# Fitting a nanobody to a DsrH-like protein

Where oily side chains lie among charged ones, a binder must cover the former without stranding the latter away from water. That is the problem posed by this site on a DsrH-like protein from an unclassified Methanothrix. All structures and binding changes here are computed by a model, not measured.

Target: MEQDRQLHSDAKGPRVDVFLLTKPPFSERARFCMRLISLSENAVLYLAGDGVYMLLEEALEDLPLNRIVACQEDLEARGVQAKDKTVVLVDFYERLVDDAMNEENKLYAF

Starting nanobody: QVQLVESGGRLVQTGGSLRLSCAASGDLSNLFVVGWFRQAPGKEREFVAAILWDGGKTYYADSVAGRFTISRDNAKNTVALQMNSLKPEDTAIYYCAAKNAGGGPDSAPYWGQGTQVTVSS

The predicted pose of the binder on its target:
Amino acid sequence: MEQDRQLHSDAKGPRVDVFLLTKPPFSERARFCMRLISLSENAVLYLAGDGVYMLLEEALEDLPLNRIVACQEDLEARGVQAKDKTVVLVDFYERLVDDAMNEENKLYAF
Amino acid sequence: QVQLVESGGRLVQTGGSLRLSCAASGDLSNLFVVGWFRQAPGKEREFVAAILWDGGKTYYADSVAGRFTISRDNAKNTVALQMNSLKPEDTAIYYCAAKNAGGGPDSAPYWGQGTQVTVSS
Repeated sequence: MEQDRQLHSDAKGPRVDVFLLTKPPFSERARFCMRLISLSENAVLYLAGDGVYMLLEEALEDLPLNRIVACQEDLEARGVQAKDKTVVLVDFYERLVDDAMNEENKLYAF
Repeated sequence: QVQLVESGGRLVQTGGSLRLSCAASGDLSNLFVVGWFRQAPGKEREFVAAILWDGGKTYYADSVAGRFTISRDNAKNTVALQMNSLKPEDTAIYYCAAKNAGGGPDSAPYWGQGTQVTVSS
């Protein structure tokens, strides 16, 4: 049973780098985003807007990503189907903001 | 560096309305998002609402959607939270929060000191 207001953290997960990509594959922004991901130890990729088209790219599978999260609304609007390993969220931006506001995380937006 | 100062918290009755304000100052050139979080006694801090600094897109927790509105006054670098149809479960300390993008030394979130909102039955 948790005690009141006592911060009881069994283990804080390792810091993650949060990447938001809204630009399409092969754009200057997407290429830069992918390059920074390849240099990250713990990366989570959030895909929204035209960034969801990255799910069609084979190169995405080669990146050292802990997790891929995609905006359900943007997938549906573009007819893109997420693969089994992609987390699809209705509350995409709420989750993004929660991750970004974690004091240990860094945010990169493209 | 970014500084955030909240104001506007007070006691209101159930069904009432209240407007919170967050003034942002300092170096805002890399600011990505400003938002509101709240923490009730004995509970974890929870997301309430956010606005992207560029473009103004807004996001709300399910528990406040339709009742709360976040907005930005570009001329004054302030972010407001208009809270309508208040319920006792909205009672909490409300924190303004902000995050830069880019991953540099300013990558940690910025937090205000909080403003107390109390909704009586």

Numbering runs sequentially along each chain, not by an antibody scheme. Mutations are always in the binder, and each design is built on and compared with the current lead, the best so far.

## 1. Y59→W/K99→F

Q: In CDR2, Y59 rests on target Y93. In CDR3, K99 hydrogen-bonds to the target backbone at A100 and N105. Does Y59→W/K99→F undermine predicted binding?

A: Yes, it does, and no reliable pose emerges. Phenylalanine cannot make lysine's side-chain hydrogen bonds, though tryptophan's bulk may also matter.

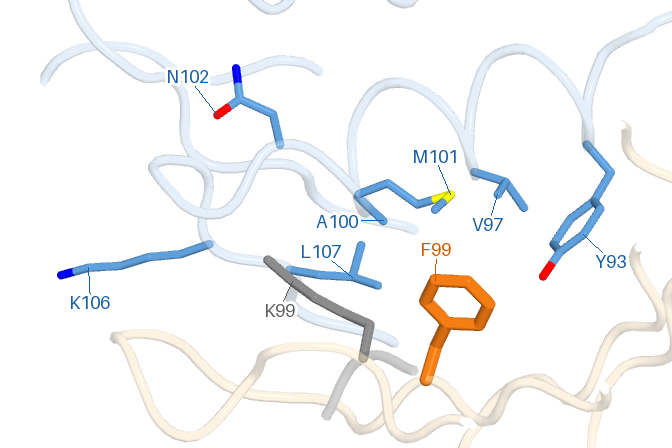
K99→F near target A100, M101 and L107, with the old side chain gray, the new one orange and target residues blue. Only one of the repeated predictions is pictured each time, with dashes for its possible hydrogen bonds; only those that persist from model to model count as bonds in the text.

## 2. Y59→D/P109→F

Q: Y59 touches target Y93, and CDR3's P109 touches target M101 and E103. Does Y59→D/P109→F leave affinity intact?

A: Predicted affinity actually increases, making this the current lead. The pose shifts, and D59 meets target E94 and V97, despite the like charge of nearby D98. F109 keeps proline's partners and may cover M101 better, but neither mutation can be credited alone.

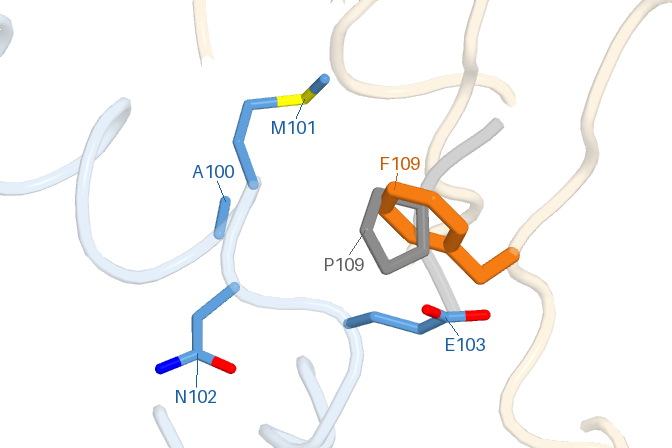
P109→F beside target M101 and E103.

## 3. G102→R/F109→R

Q: G102 pairs backbone to backbone with target L107, while F109 lies against target M101 and E103. Is G102→R/F109→R beneficial, detrimental or neutral?

A: Detrimental, the model predicts, with no dependable pose. Arginine might crowd the backbone pairing or cover methionine poorly.

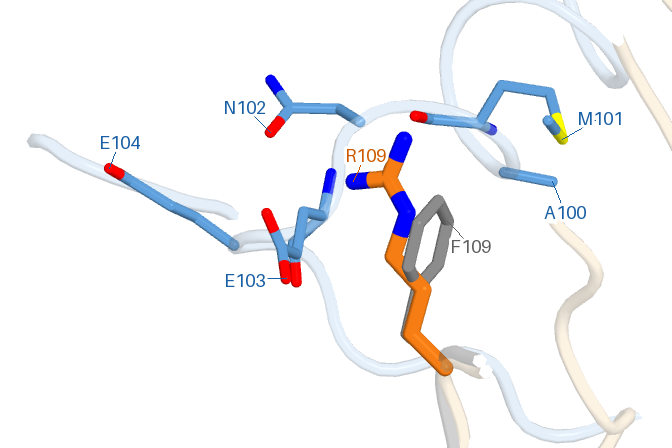
F109→R overlaid on the earlier pose, near target M101 and E103.

## 4. F32→T

Q: The binder's F32, in CDR1, nestles among target L20, L96, A100 and L107. Does F32→T make a weaker or stronger partner?

A: Much weaker, it appears, and the model cannot place it confidently. Small, polar threonine probably leaves this oily hollow unfilled.

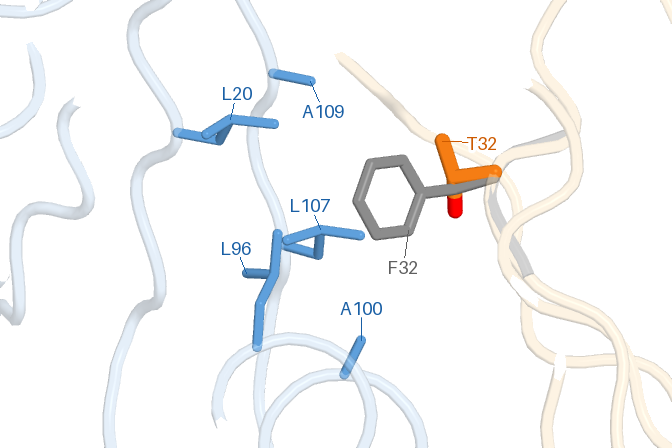
F32→T overlaid on the earlier pose, among target L20, L96, A100 and L107.

## 5. V33→L

Q: CDR1's V33 sits against target V97 and M101. Does V33→L undermine what the current lead does well?

A: Yes, predicted binding falls sharply and the pose becomes uncertain. Leucine is oily too, so its extra size is the likely trouble.

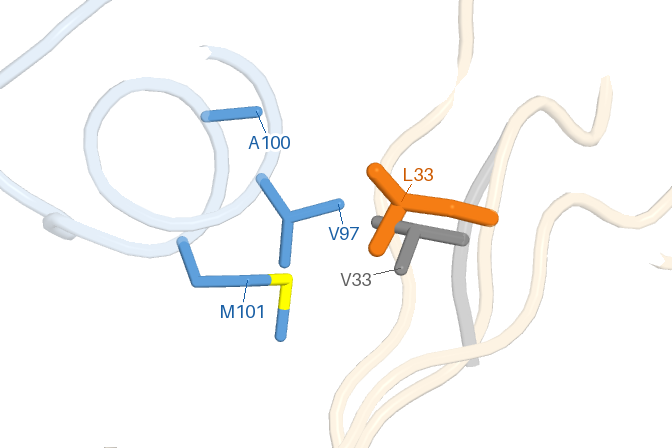
V33→L beside target V97 and M101.

## 6. A97→W

Q: A97, at the base of CDR3, only grazes target M101. Does affinity survive A97→W?

A: No, predicted affinity drops steeply, without a convincing pose. There may be no room for so large a ring.

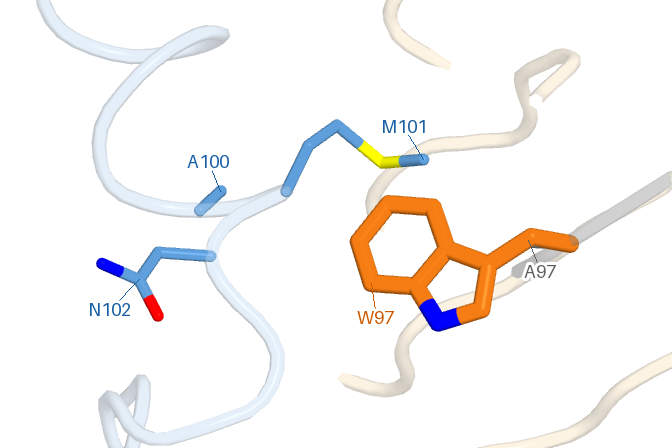
A97→W overlaid on the earlier pose, near target M101.

## 7. A50→T

Q: CDR2's A50 contacts target M101. Which label fits A50→T: beneficial, detrimental or neutral?

A: Beneficial in the model, and it becomes the current lead. T50 lies against target V97, and binder D59 gains a salt bridge to target R5, although some packing elsewhere is lost. The slightly larger side chain may seat CDR2 better.

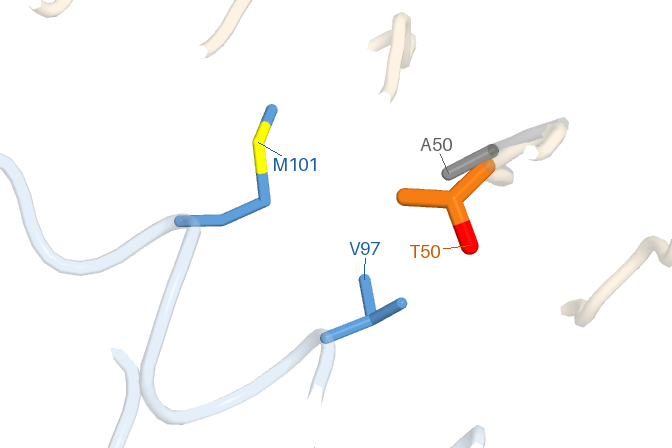
A50→T near target V97 and M101, with the old binder overlaid on the new pose.

## 8. F32→Y/D59→Y

Q: Binder F32 touches target L20, L96 and L107, and D59 pairs with target R5 while lying against E94. Is F32→Y/D59→Y a weaker or stronger partner?

A: Far weaker, by prediction, with no trustworthy pose. Burying a hydroxyl among leucines could be costly, as could giving up the aspartate.

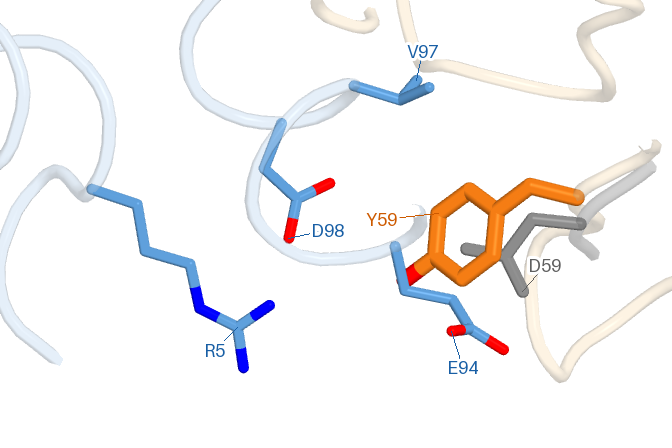
D59→Y near target R5, E94 and D98.

## 9. T50→S/K99→L

Q: T50 touches target V97, and K99 hydrogen-bonds to the target backbone at A100, N102 and N105. Does T50→S/K99→L undermine the interface?

A: Yes, predicted binding suffers badly and no clear pose remains. Serine lacks threonine's methyl group and leucine lacks lysine's amine, so either loss could be responsible.

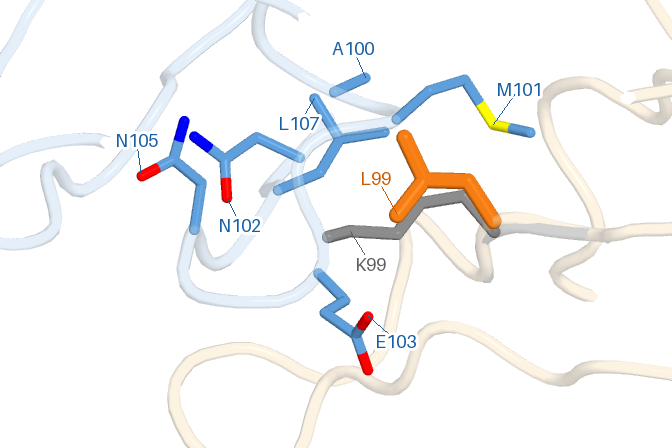
K99→L overlaid on the earlier pose, near target A100, N102 and N105.

## 10. G103→P

Q: CDR3's G103 has no lasting target contact. Does G103→P leave affinity intact?

A: Yes, predicted affinity is about the same, and the current lead stays. Proline reaches target F32 and F110, but the salt bridge from binder D59 to target R5 disappears, perhaps offsetting the gain.

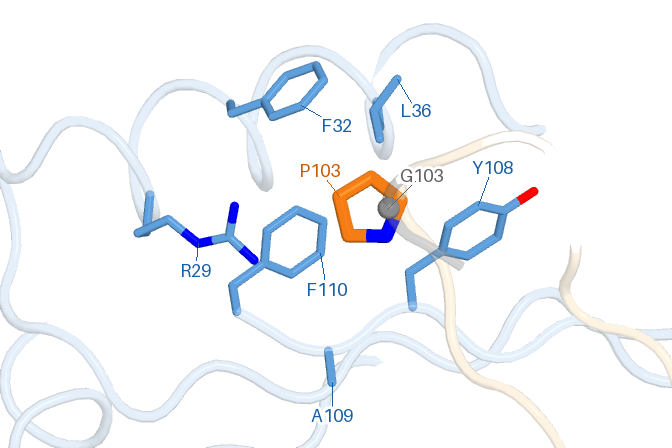
G103→P beside target F32 and F110.

## 11. K57→L/F109→S

Q: CDR2's K57 leans on target Y93, and F109 on target M101 and E103. Is K57→L/F109→S beneficial, detrimental or neutral?

A: Strongly detrimental in the model, which finds no secure pose. Serine probably leaves M101 uncovered, though the loss of lysine may contribute.

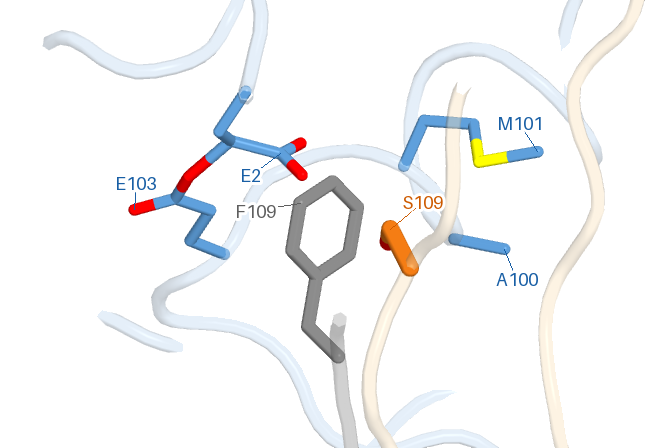
F109→S near target M101 and E103.

## 12. A97→D/A98→I

Q: Binder A97 and A98 both just brush target M101. Does A97→D/A98→I give a weaker or stronger partner?

A: Weaker, it appears. In a different modelled pose, D97 forms a salt bridge with target R29 and touches target F32, while I98 finds no regular partner. The new charge pair seems not to repay the rearrangement.

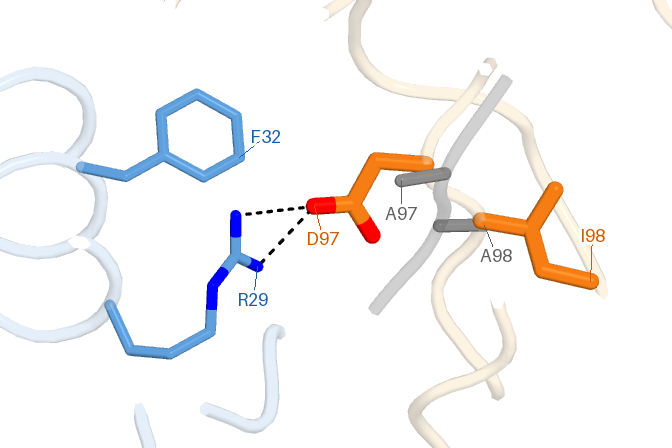
A97→D/A98→I near target R29 and F32, with the old binder overlaid on the new pose.

## 13. D106→E

Q: CDR3's D106 lightly touches target Y108. Does D106→E undermine the current lead?

A: No, it improves predicted binding and takes over as the current lead. E106 only grazes target K106. A longer reach toward that positive charge might help, but the contacts do not explain the gain.

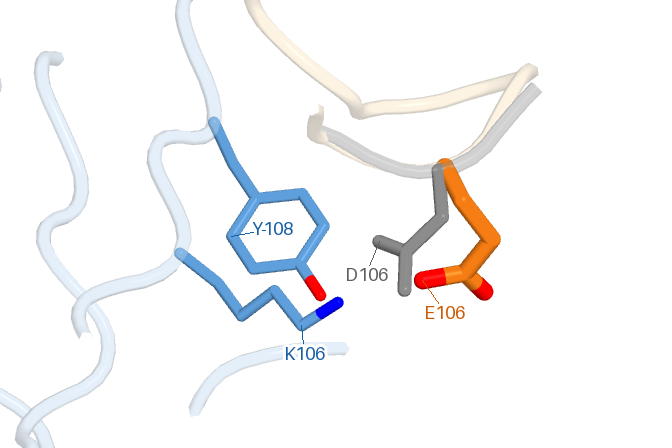
D106→E near target K106 and Y108.

## 14. V33→I/G103→P

Q: V33 contacts target V97 and M101, while G103 now skims target F32, L36, Y108 and F110. Does V33→I/G103→P preserve affinity?

A: No, predicted affinity plunges and the pose is unresolved. Proline alone was tolerated earlier, so suspicion falls on isoleucine, which, like leucine, is larger than valine.

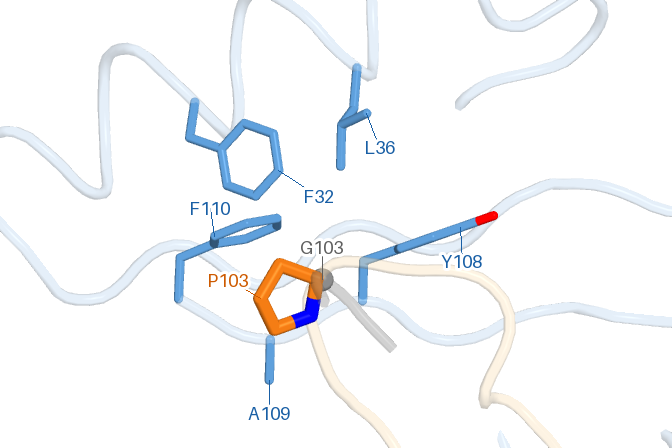
G103→P near target F32, L36, Y108 and F110.

## 15. D59→Y/A108→Y

Q: D59 lies against target E94 and near D98, both acidic like itself, while CDR3's A108 has no steady partner. Which label suits D59→Y/A108→Y?

A: Heavily detrimental, by prediction, with no credible pose. Any relief from repulsion is apparently outweighed, perhaps because one or both rings fit poorly.

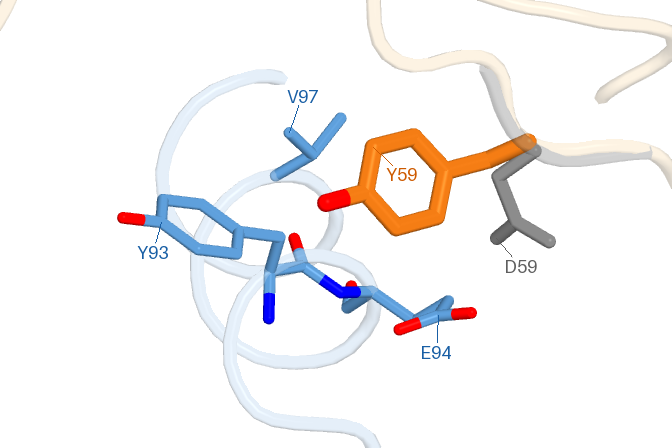
D59→Y overlaid on the earlier pose, near target Y93, E94 and V97.

## 16. S29→R/G103→P

Q: CDR1's S29 makes no consistent target contact, and G103 skims target F32, L36, Y108 and F110. Is S29→R/G103→P a weaker or stronger partner?

A: Stronger, it appears, and both mutations enter the current lead. P103 now packs against those same residues, while binder R29 finds no steady partner. Proline's ring plausibly suits this oily patch, but it was neutral in an earlier background, so the credit cannot be divided.

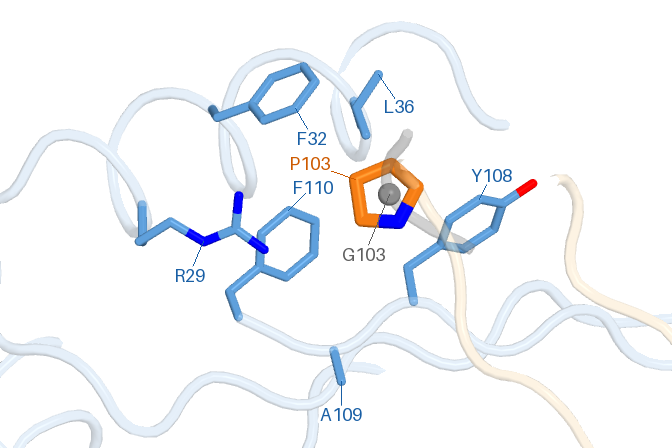
G103→P against target F32, L36, Y108 and F110.

## 17. A101→T

Q: CDR3's A101 rests on target L107. Does A101→T undermine what already works?

A: Yes, predicted binding declines. Threonine touches target L107 and A109 and hydrogen-bonds to their backbone, so the contacts leave the loss unexplained. Added bonds need not mean a better fit.

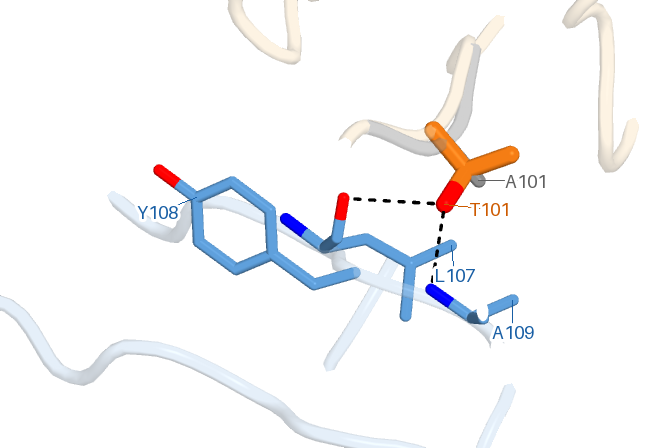
A101→T beside target L107 and A109.

## What this target wants

The best is design 16, carrying S29→R/A50→T/Y59→D/G103→P/D106→E/P109→F. It is predicted to bind far better than the starting nanobody, with a confidently modelled interface.

Final sequence: QVQLVESGGRLVQTGGSLRLSCAASGDLRNLFVVGWFRQAPGKEREFVATILWDGGKTDYADSVAGRFTISRDNAKNTVALQMNSLKPEDTAIYYCAAKNAGPGPESAFYWGQGTQVTVSS

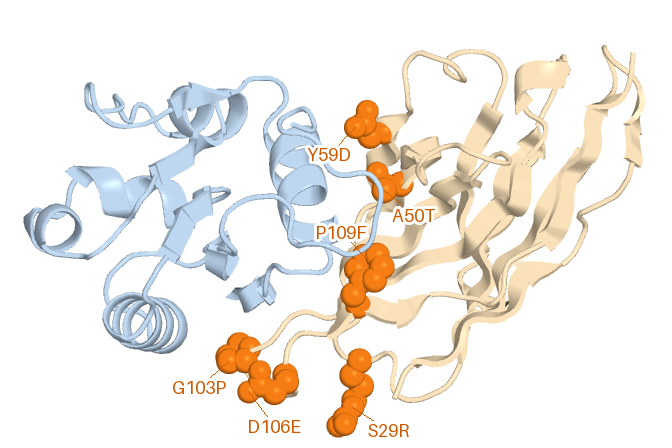
The final complex, with the target pale blue, the binder pale orange and changed side chains as orange spheres.

The predictions favor closely fitted nonpolar contacts: binder F32 among target L20, L96 and L107, V33 against target V97 and M101, and F109 over target M101. Modestly sized T50 suits target V97, and P103 can cover the patch around target F110.

They also favor keeping binder K99 to hydrogen-bond with the target backbone, A101 small, and G102 paired with the backbone of target L107 and A109. At the margins, binder E106 is preferred to aspartate, and D59 is tolerated despite acidic neighbors.

The changes to avoid are larger side chains at binder 33 and 97 and polar ones at 32. Aromatics at 59, polar residues at 109 and oily replacements for K99 also look unfavorable, though these appear only alongside other mutations. Throughout, preserving the modelled fit seems to matter more than adding a hydrogen bond or salt bridge.